# Side-chain changes in a minibinder against an MCE associated protein

The target was an MCE associated protein from the Terrabacteria group.

Target sequence, possibly a single domain: MIPEARKRQLVVQISVVGVGVMTAERESGSVLVYMNRTVTDQSRQPLYDGSRLKVDYRKVGGDWLINAINPI

Starting minibinder: GEEFDRISPDAPEITLPSGARLRLISRRVDRDPDDDNEYTSTARYRLDPDDDGDTTYTIYVTARFRVPPDEDPDVIKLLYRAVFTAALAAVQ

Predicted complex (target, then binder):
Amino acid sequence: MIPEARKRQLVVQISVVGVGVMTAERESGSVLVYMNRTVTDQSRQPLYDGSRLKVDYRKVGGDWLINAINPI
Amino acid sequence: GEEFDRISPDAPEITLPSGARLRLISRRVDRDPDDDNEYTSTARYRLDPDDDGDTTYTIYVTARFRVPPDEDPDVIKLLYRAVFTAALAAVQ
């Protein structure tokens, strides 16, 4: 019987190199996020990529909740 | 783009549409000792798979950003949430 040792554990390191609020209105807001991601699997070379995202929020009960994340 | 059903960035655990669970392990915000307007936010998350998945992620996020004096409180709140947003995006 093969044990459950086939479970993988990955480490993700994220560096947010830029963040800025595009809009902050009464009930909606948006934020630009520029980030770099490194994913490490024990025995493999790290994978590296970068992303630019627009994150949309809605204000509900005084709290900003995430509504959408879109690449830009 | 990914759409969400209004996820709270401060929730201690979120079940994603896939069934995986994103859990906040720790977070902290430090003010730069040399610049009163500059902050570093760090956080650690764990993503556990649903019952059929085989991959667990440990996620470390670092963000450095400025909060100018007299900045709108809502802008400040949105800036602090960038760490959670990055973690959520990284596992999509």

All structures and binding outcomes below are computed predictions, untested by experiment.

## R6Q, Y60N and L78S

With R6Q, Y60N and L78S, the binder was predicted to bind far less tightly than the starting design, which remained the baseline. Originally, loop residue R6 lay against target L65, strand residue Y60 against target V11, and helix residue L78 among target V21, V31, Y57 and W64. Small polar replacements may have covered these nonpolar surfaces poorly, but the candidate could not be placed reliably on the target.

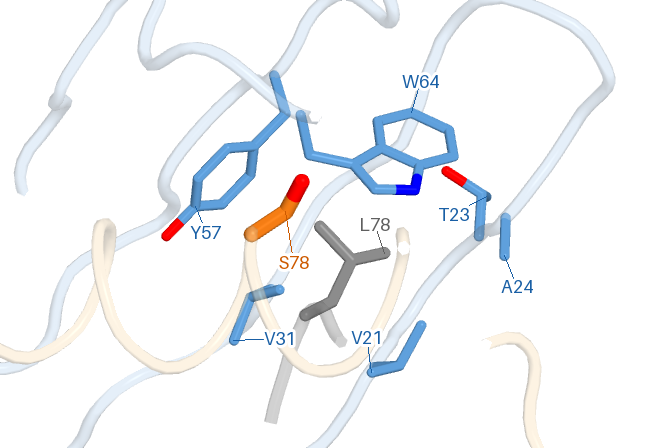
L78S overlaid on the earlier pose near target V21, V31, Y57 and W64, with the old side chain gray, the new one orange and target residues blue. The close-ups each come from a single predicted structure, whose polar contacts are dashed; a bond that most other predictions lack is treated as absent in the text.

## F4L, T55F and A63N

The F4L, T55F and A63N variant bound much worse in the model. In the binder's first strand, L4 still reached target I69 but lacked phenylalanine's packing against I66 and A68. In its fifth strand, F55 lost threonine's contacts with target R8 and L10, while N63 stayed against V16. Backbone hydrogen bonds to target R8 also disappeared, suggesting frayed strand pairing, though no single change could be blamed.

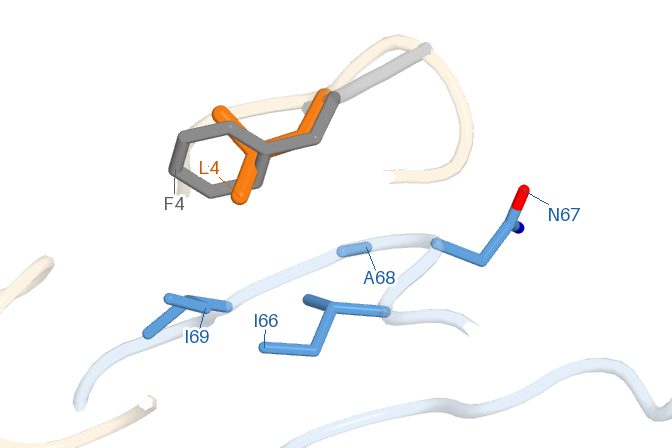
F4L beside target I66, N67, A68 and I69.

## E3Q, D54P and L78G

By the model's reckoning, the E3Q, D54P and L78G variant was about as good a binder as the baseline, which was retained. Binder position 3 remained peripheral, and P54 preserved the backbone hydrogen bond to target R8. Glycine surrendered nearly all of L78's packing, but the binder shifted, gaining hydrogen bonds to target K7 and W64 while losing those to N67 and I69. The new pose may have compensated for the missing leucine.

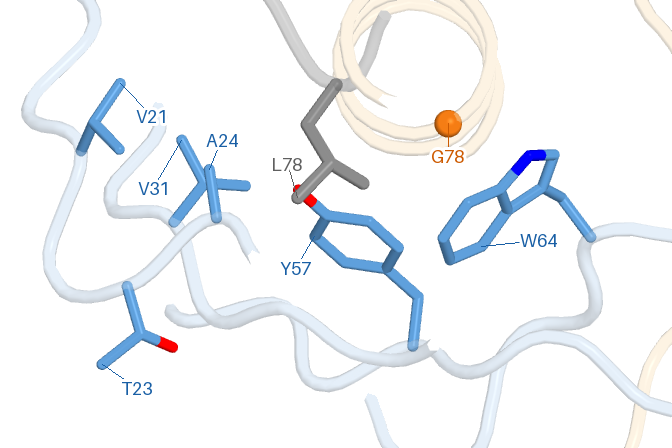
L78G near target V21, V31, Y57 and W64.

## Y60F

With Y60F, the binder appeared in the model to bind just as tightly, and the baseline stood. Phenylalanine rested on target V11 as tyrosine had, and its backbone still paired with V12 and I14. The tyrosine hydroxyl therefore seemed dispensable.

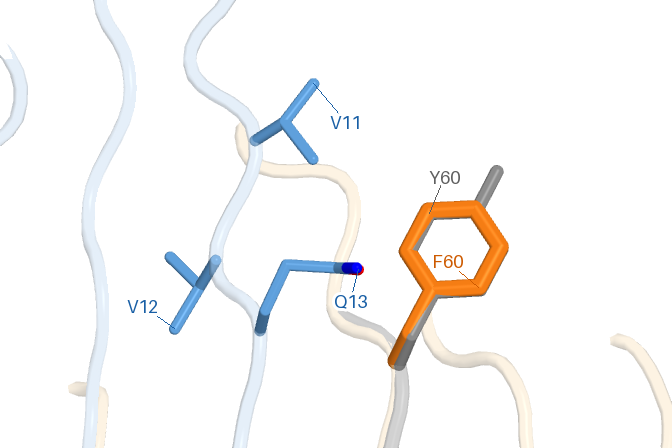
Y60F alongside target V11, V12 and Q13.

## A63R, D74I and L79N

The A63R, D74I and L79N variant was predicted to bind far worse and yielded no dependable pose. In the baseline, binder A63 touched target V16, L79 covered target V19 and V21, and D74 formed a salt bridge with target K59 and a hydrogen bond to W64. The changes put polar groups at two nonpolar contacts and removed a complementary charge, any of which could have been costly.

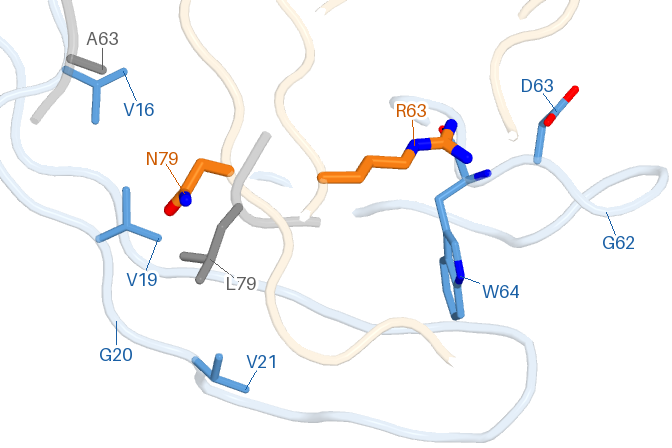
L79N and A63R, shown with target residues including V16, V19 and V21.

## D54E, Y57V and T85F

The model rated the D54E, Y57V and T85F variant a much weaker binder than the baseline. Binder E54 kept its backbone bond to target R8, and V57 still met L10 and V12. On the helix, T85 had fitted against target V55 and I69 and hydrogen-bonded to target Y57, whereas F85 contacted only I66. A bulky ring without a hydroxyl plausibly suited this site poorly, although its effect was not isolated.

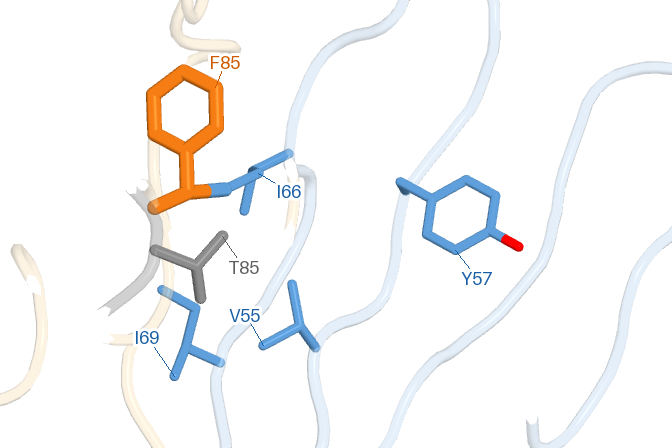
T85F among target V55, Y57, I66 and I69.

## F65M, L79K and F84W

With F65M, L79K and F84W, the binder was expected to bind less tightly. Binder M65 still touched target V19, and K79 lay across V19 and V21, bringing a charge to a surface that leucine had covered. W84 lost phenylalanine's contact with target I66, and the binder's first strand lost its backbone bonds to N67 and I69. Either the misplaced charge or the loosened strand might explain the decline.

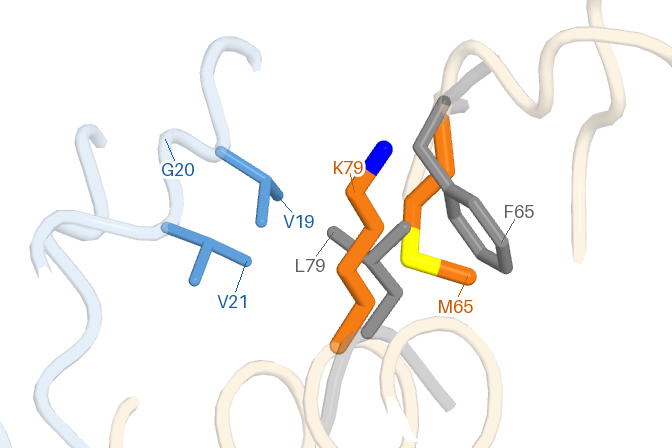
L79K and F65M next to target V19, G20 and V21.

## F4Y, K77R and R81L

The F4Y, K77R and R81L variant bound better in the prediction and became the baseline. Binder Y4 kept the backbone bond to target N67 and packed along N67, A68 and I69, while R77 leaned on target W64 as lysine had. L81 only grazed target Y57 and W64, giving up arginine's salt bridge to D63 and hydrogen bond to the W64 backbone. Those polar interactions were evidently not essential, but the contacts did not reveal which change produced the gain.

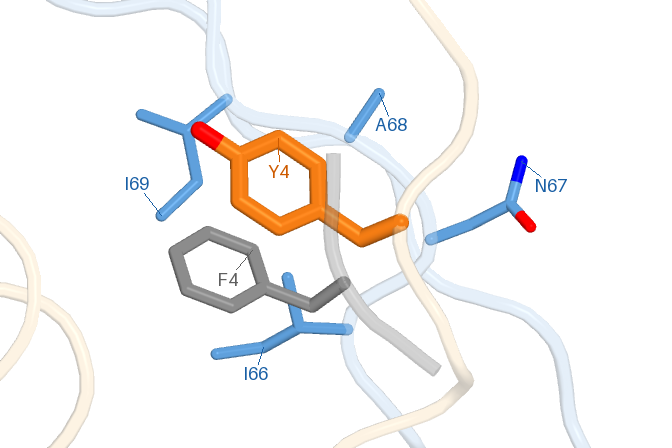
F4Y against target I66, N67, A68 and I69.

## D74W

By the model's estimate, the D74W variant was a far weaker binder than the new baseline. Tryptophan on the binder's helix packed against target A24 and W64 but could not replace aspartate's salt bridge to K59. Binder Y4 also lost its backbone bond to target N67. This lone change suggested that a small acidic side chain suited the site better than added nonpolar bulk.

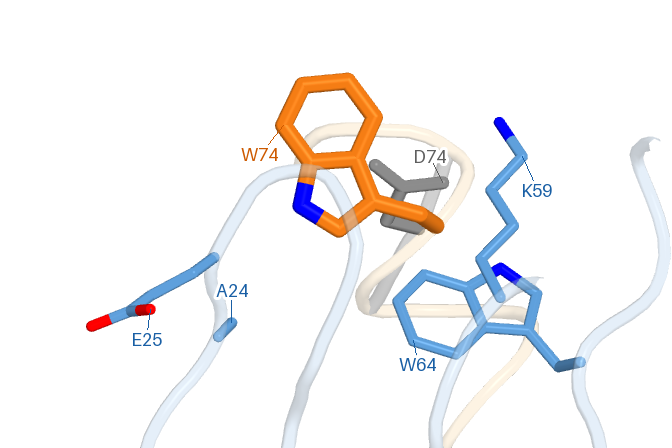
D74W near target A24, E25, K59 and W64.

## R6I, V61I and R64E

With R6I, V61I and R64E, predicted binding was much weaker. Binder R6 had packed against target L65 and R58 despite sharing the latter's positive charge, and isoleucine kept only the L65 contact. Binder I61 met target I14 as valine had, and position 64 stayed at the margin near target V16. Removing a possible repulsion thus did not rescue the combination, and these modest local differences left the large decline unexplained.

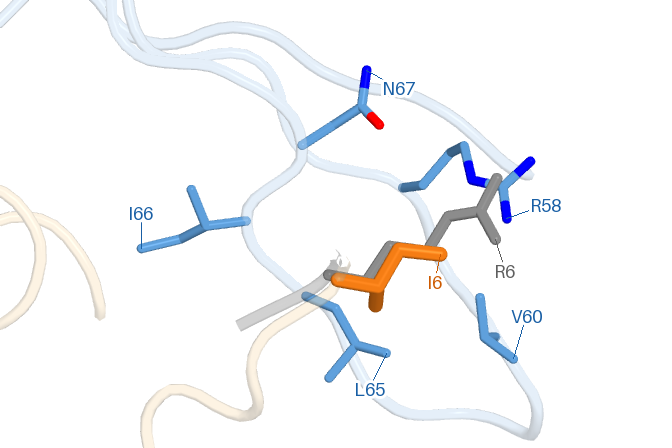
R6I beside target R58, L65 and I66.

## V61I, D74W and A82Y

The V61I, D74W and A82Y variant bound far worse in the model. Binder I61 remained on target I14, while Y82 extended beyond alanine's contact with target V19 to reach V31 and Y57. W74 again forfeited the salt bridge to target K59 and now scarcely reached W64. Because D74W had been so unfavorable alone, the result said little about the other two changes.

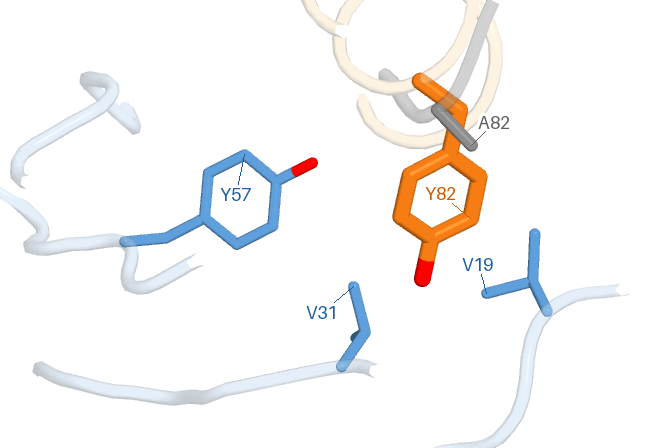
A82Y facing target V19, V31 and Y57.

## E2R

The model judged the E2R variant a stronger binder than the baseline, and it was carried forward. In the baseline, binder E2 only brushed target A68. R2 made a backbone hydrogen bond to target I69, restoring a pairing seen in the starting design. No salt bridge appeared, so arginine may have helped indirectly, by settling the end of the first strand against the target.

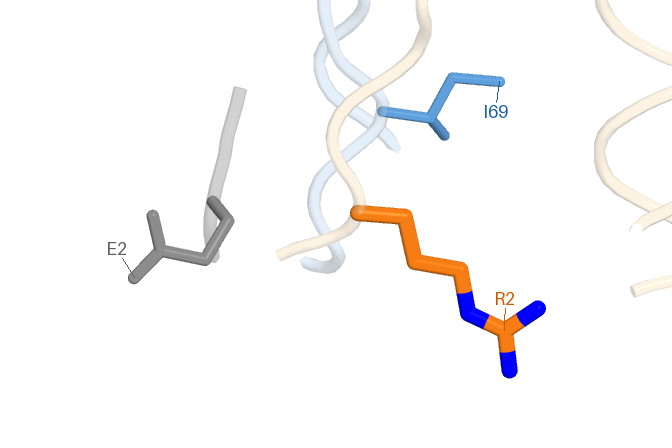
E2R beside target I69, with the old binder superposed on the new pose.

## Y60Q, T85V and A90V

With Y60Q, T85V and A90V, the binder was modelled as binding far less tightly. Binder Q60 preserved strand pairing but lost the ring's packing on target V11. V85 contacted target V55, I66 and I69, yet had no hydroxyl to bond with target Y57. V90 stayed on target I14 but lost the backbone hydrogen bond to R37. The cost may have been shared among these losses.

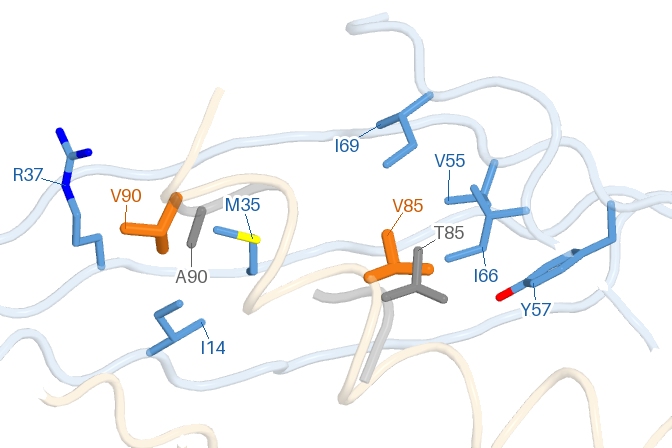
T85V and A90V with target residues including I14, R37, V55 and Y57.

## L78V

The L78V variant was computed to bind much worse. Binder L78 had spanned target V21, A24, V31, Y57 and W64, whereas valine reached only V31. Binder R6 also lost its backbone bond to target I66. The shorter, β-branched side chain probably filled this hollow poorly and suited the helix less well. Size alone could not be the rule, since glycine had been tolerated alongside other changes in a shifted pose.

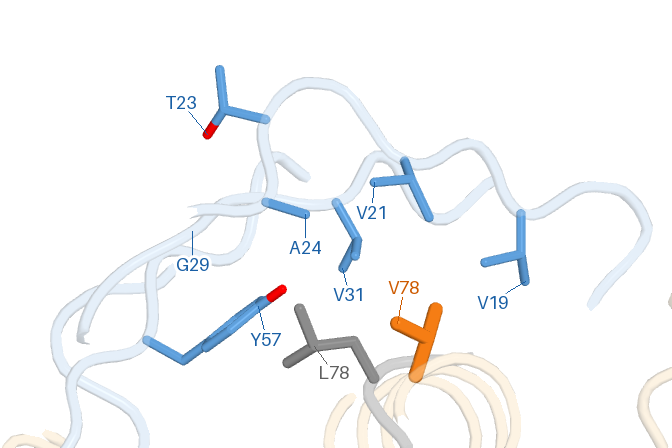
L78V near target V21, A24, V31 and Y57.

## V61F

In the model's assessment, the V61F variant was a far weaker binder than the baseline. Phenylalanine on the binder's fifth strand added target V16 to valine's contact with I14. Elsewhere, binder D74 lost its salt bridge to target K59, and R6 its backbone bond to I66. The ring may have been too large to fit without disturbing the rest of the interface.

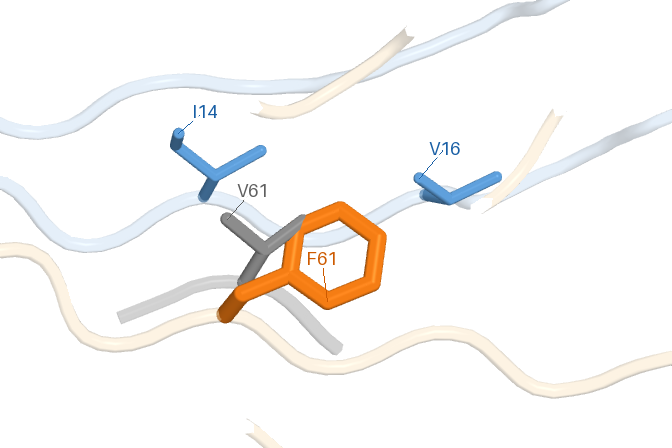
V61F against target I14 and V16.

## A89V

With A89V, the binder was predicted to bind less tightly, and the change was not kept. Near the end of the binder's helix, alanine had touched only target I69, while valine also reached M35 and L53. However, binder T55 left target L10, and the salt bridge between binder D74 and target K59 was lost. Extra bulk seemed to improve local packing at the expense of the wider fit.

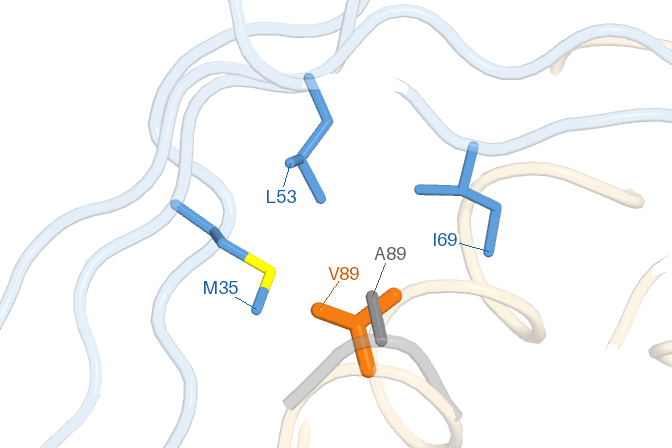
A89V among target M35, L53 and I69.

## The resulting design

The best design carried E2R, F4Y, K77R and R81L. It had a confidently modelled interface and was predicted to bind far better than the starting minibinder.

Final sequence: GREYDRISPDAPEITLPSGARLRLISRRVDRDPDDDNEYTSTARYRLDPDDDGDTTYTIYVTARFRVPPDEDPDVIRLLYLAVFTAALAAVQ

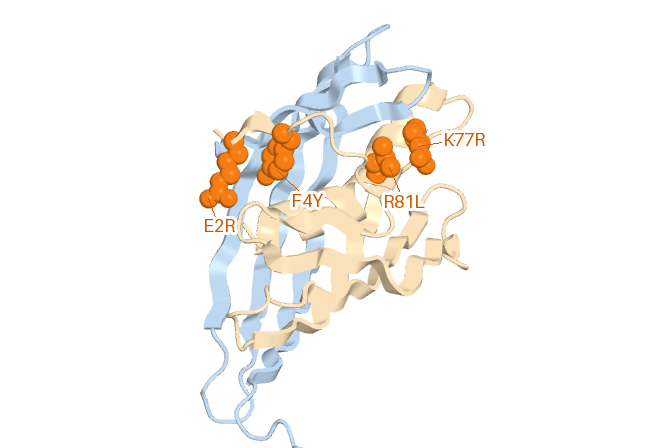
The final complex, with the target pale blue, the binder pale orange and the side chains that differ from the start as orange spheres.

## What the target wants from a binder

The predictions favored a binder that paired with two target strands and laid a helix across the nonpolar surface between them. Binder residues 54 to 62 made backbone hydrogen bonds along target R8 to V16, while residues 2 to 7 paired with target I66 to I69. On these segments, the favored side chains were arginine at position 2, an aromatic ring at 4 and 60, and compact valine at 61.

On the binder's helix, the predictions favored aspartate at 74 opposite target K59 and leucine at 78 between target V21, V31, Y57 and W64. Alanine was preferred to valine at 89. Evidence from combined changes, which was less certain, supported leucine at 79 over target V19 and V21, threonine at 85 to bond with target Y57, and R77 and L81 together with Y4.

The changes to avoid were added bulk at binder positions 61, 74 and 89, valine at 78, and probably polar side chains over the target's valines. Larger residues often touched more of the target while predicted binding fell, so new packing was a poor guide whenever strand pairing or the salt bridge to target K59 was lost.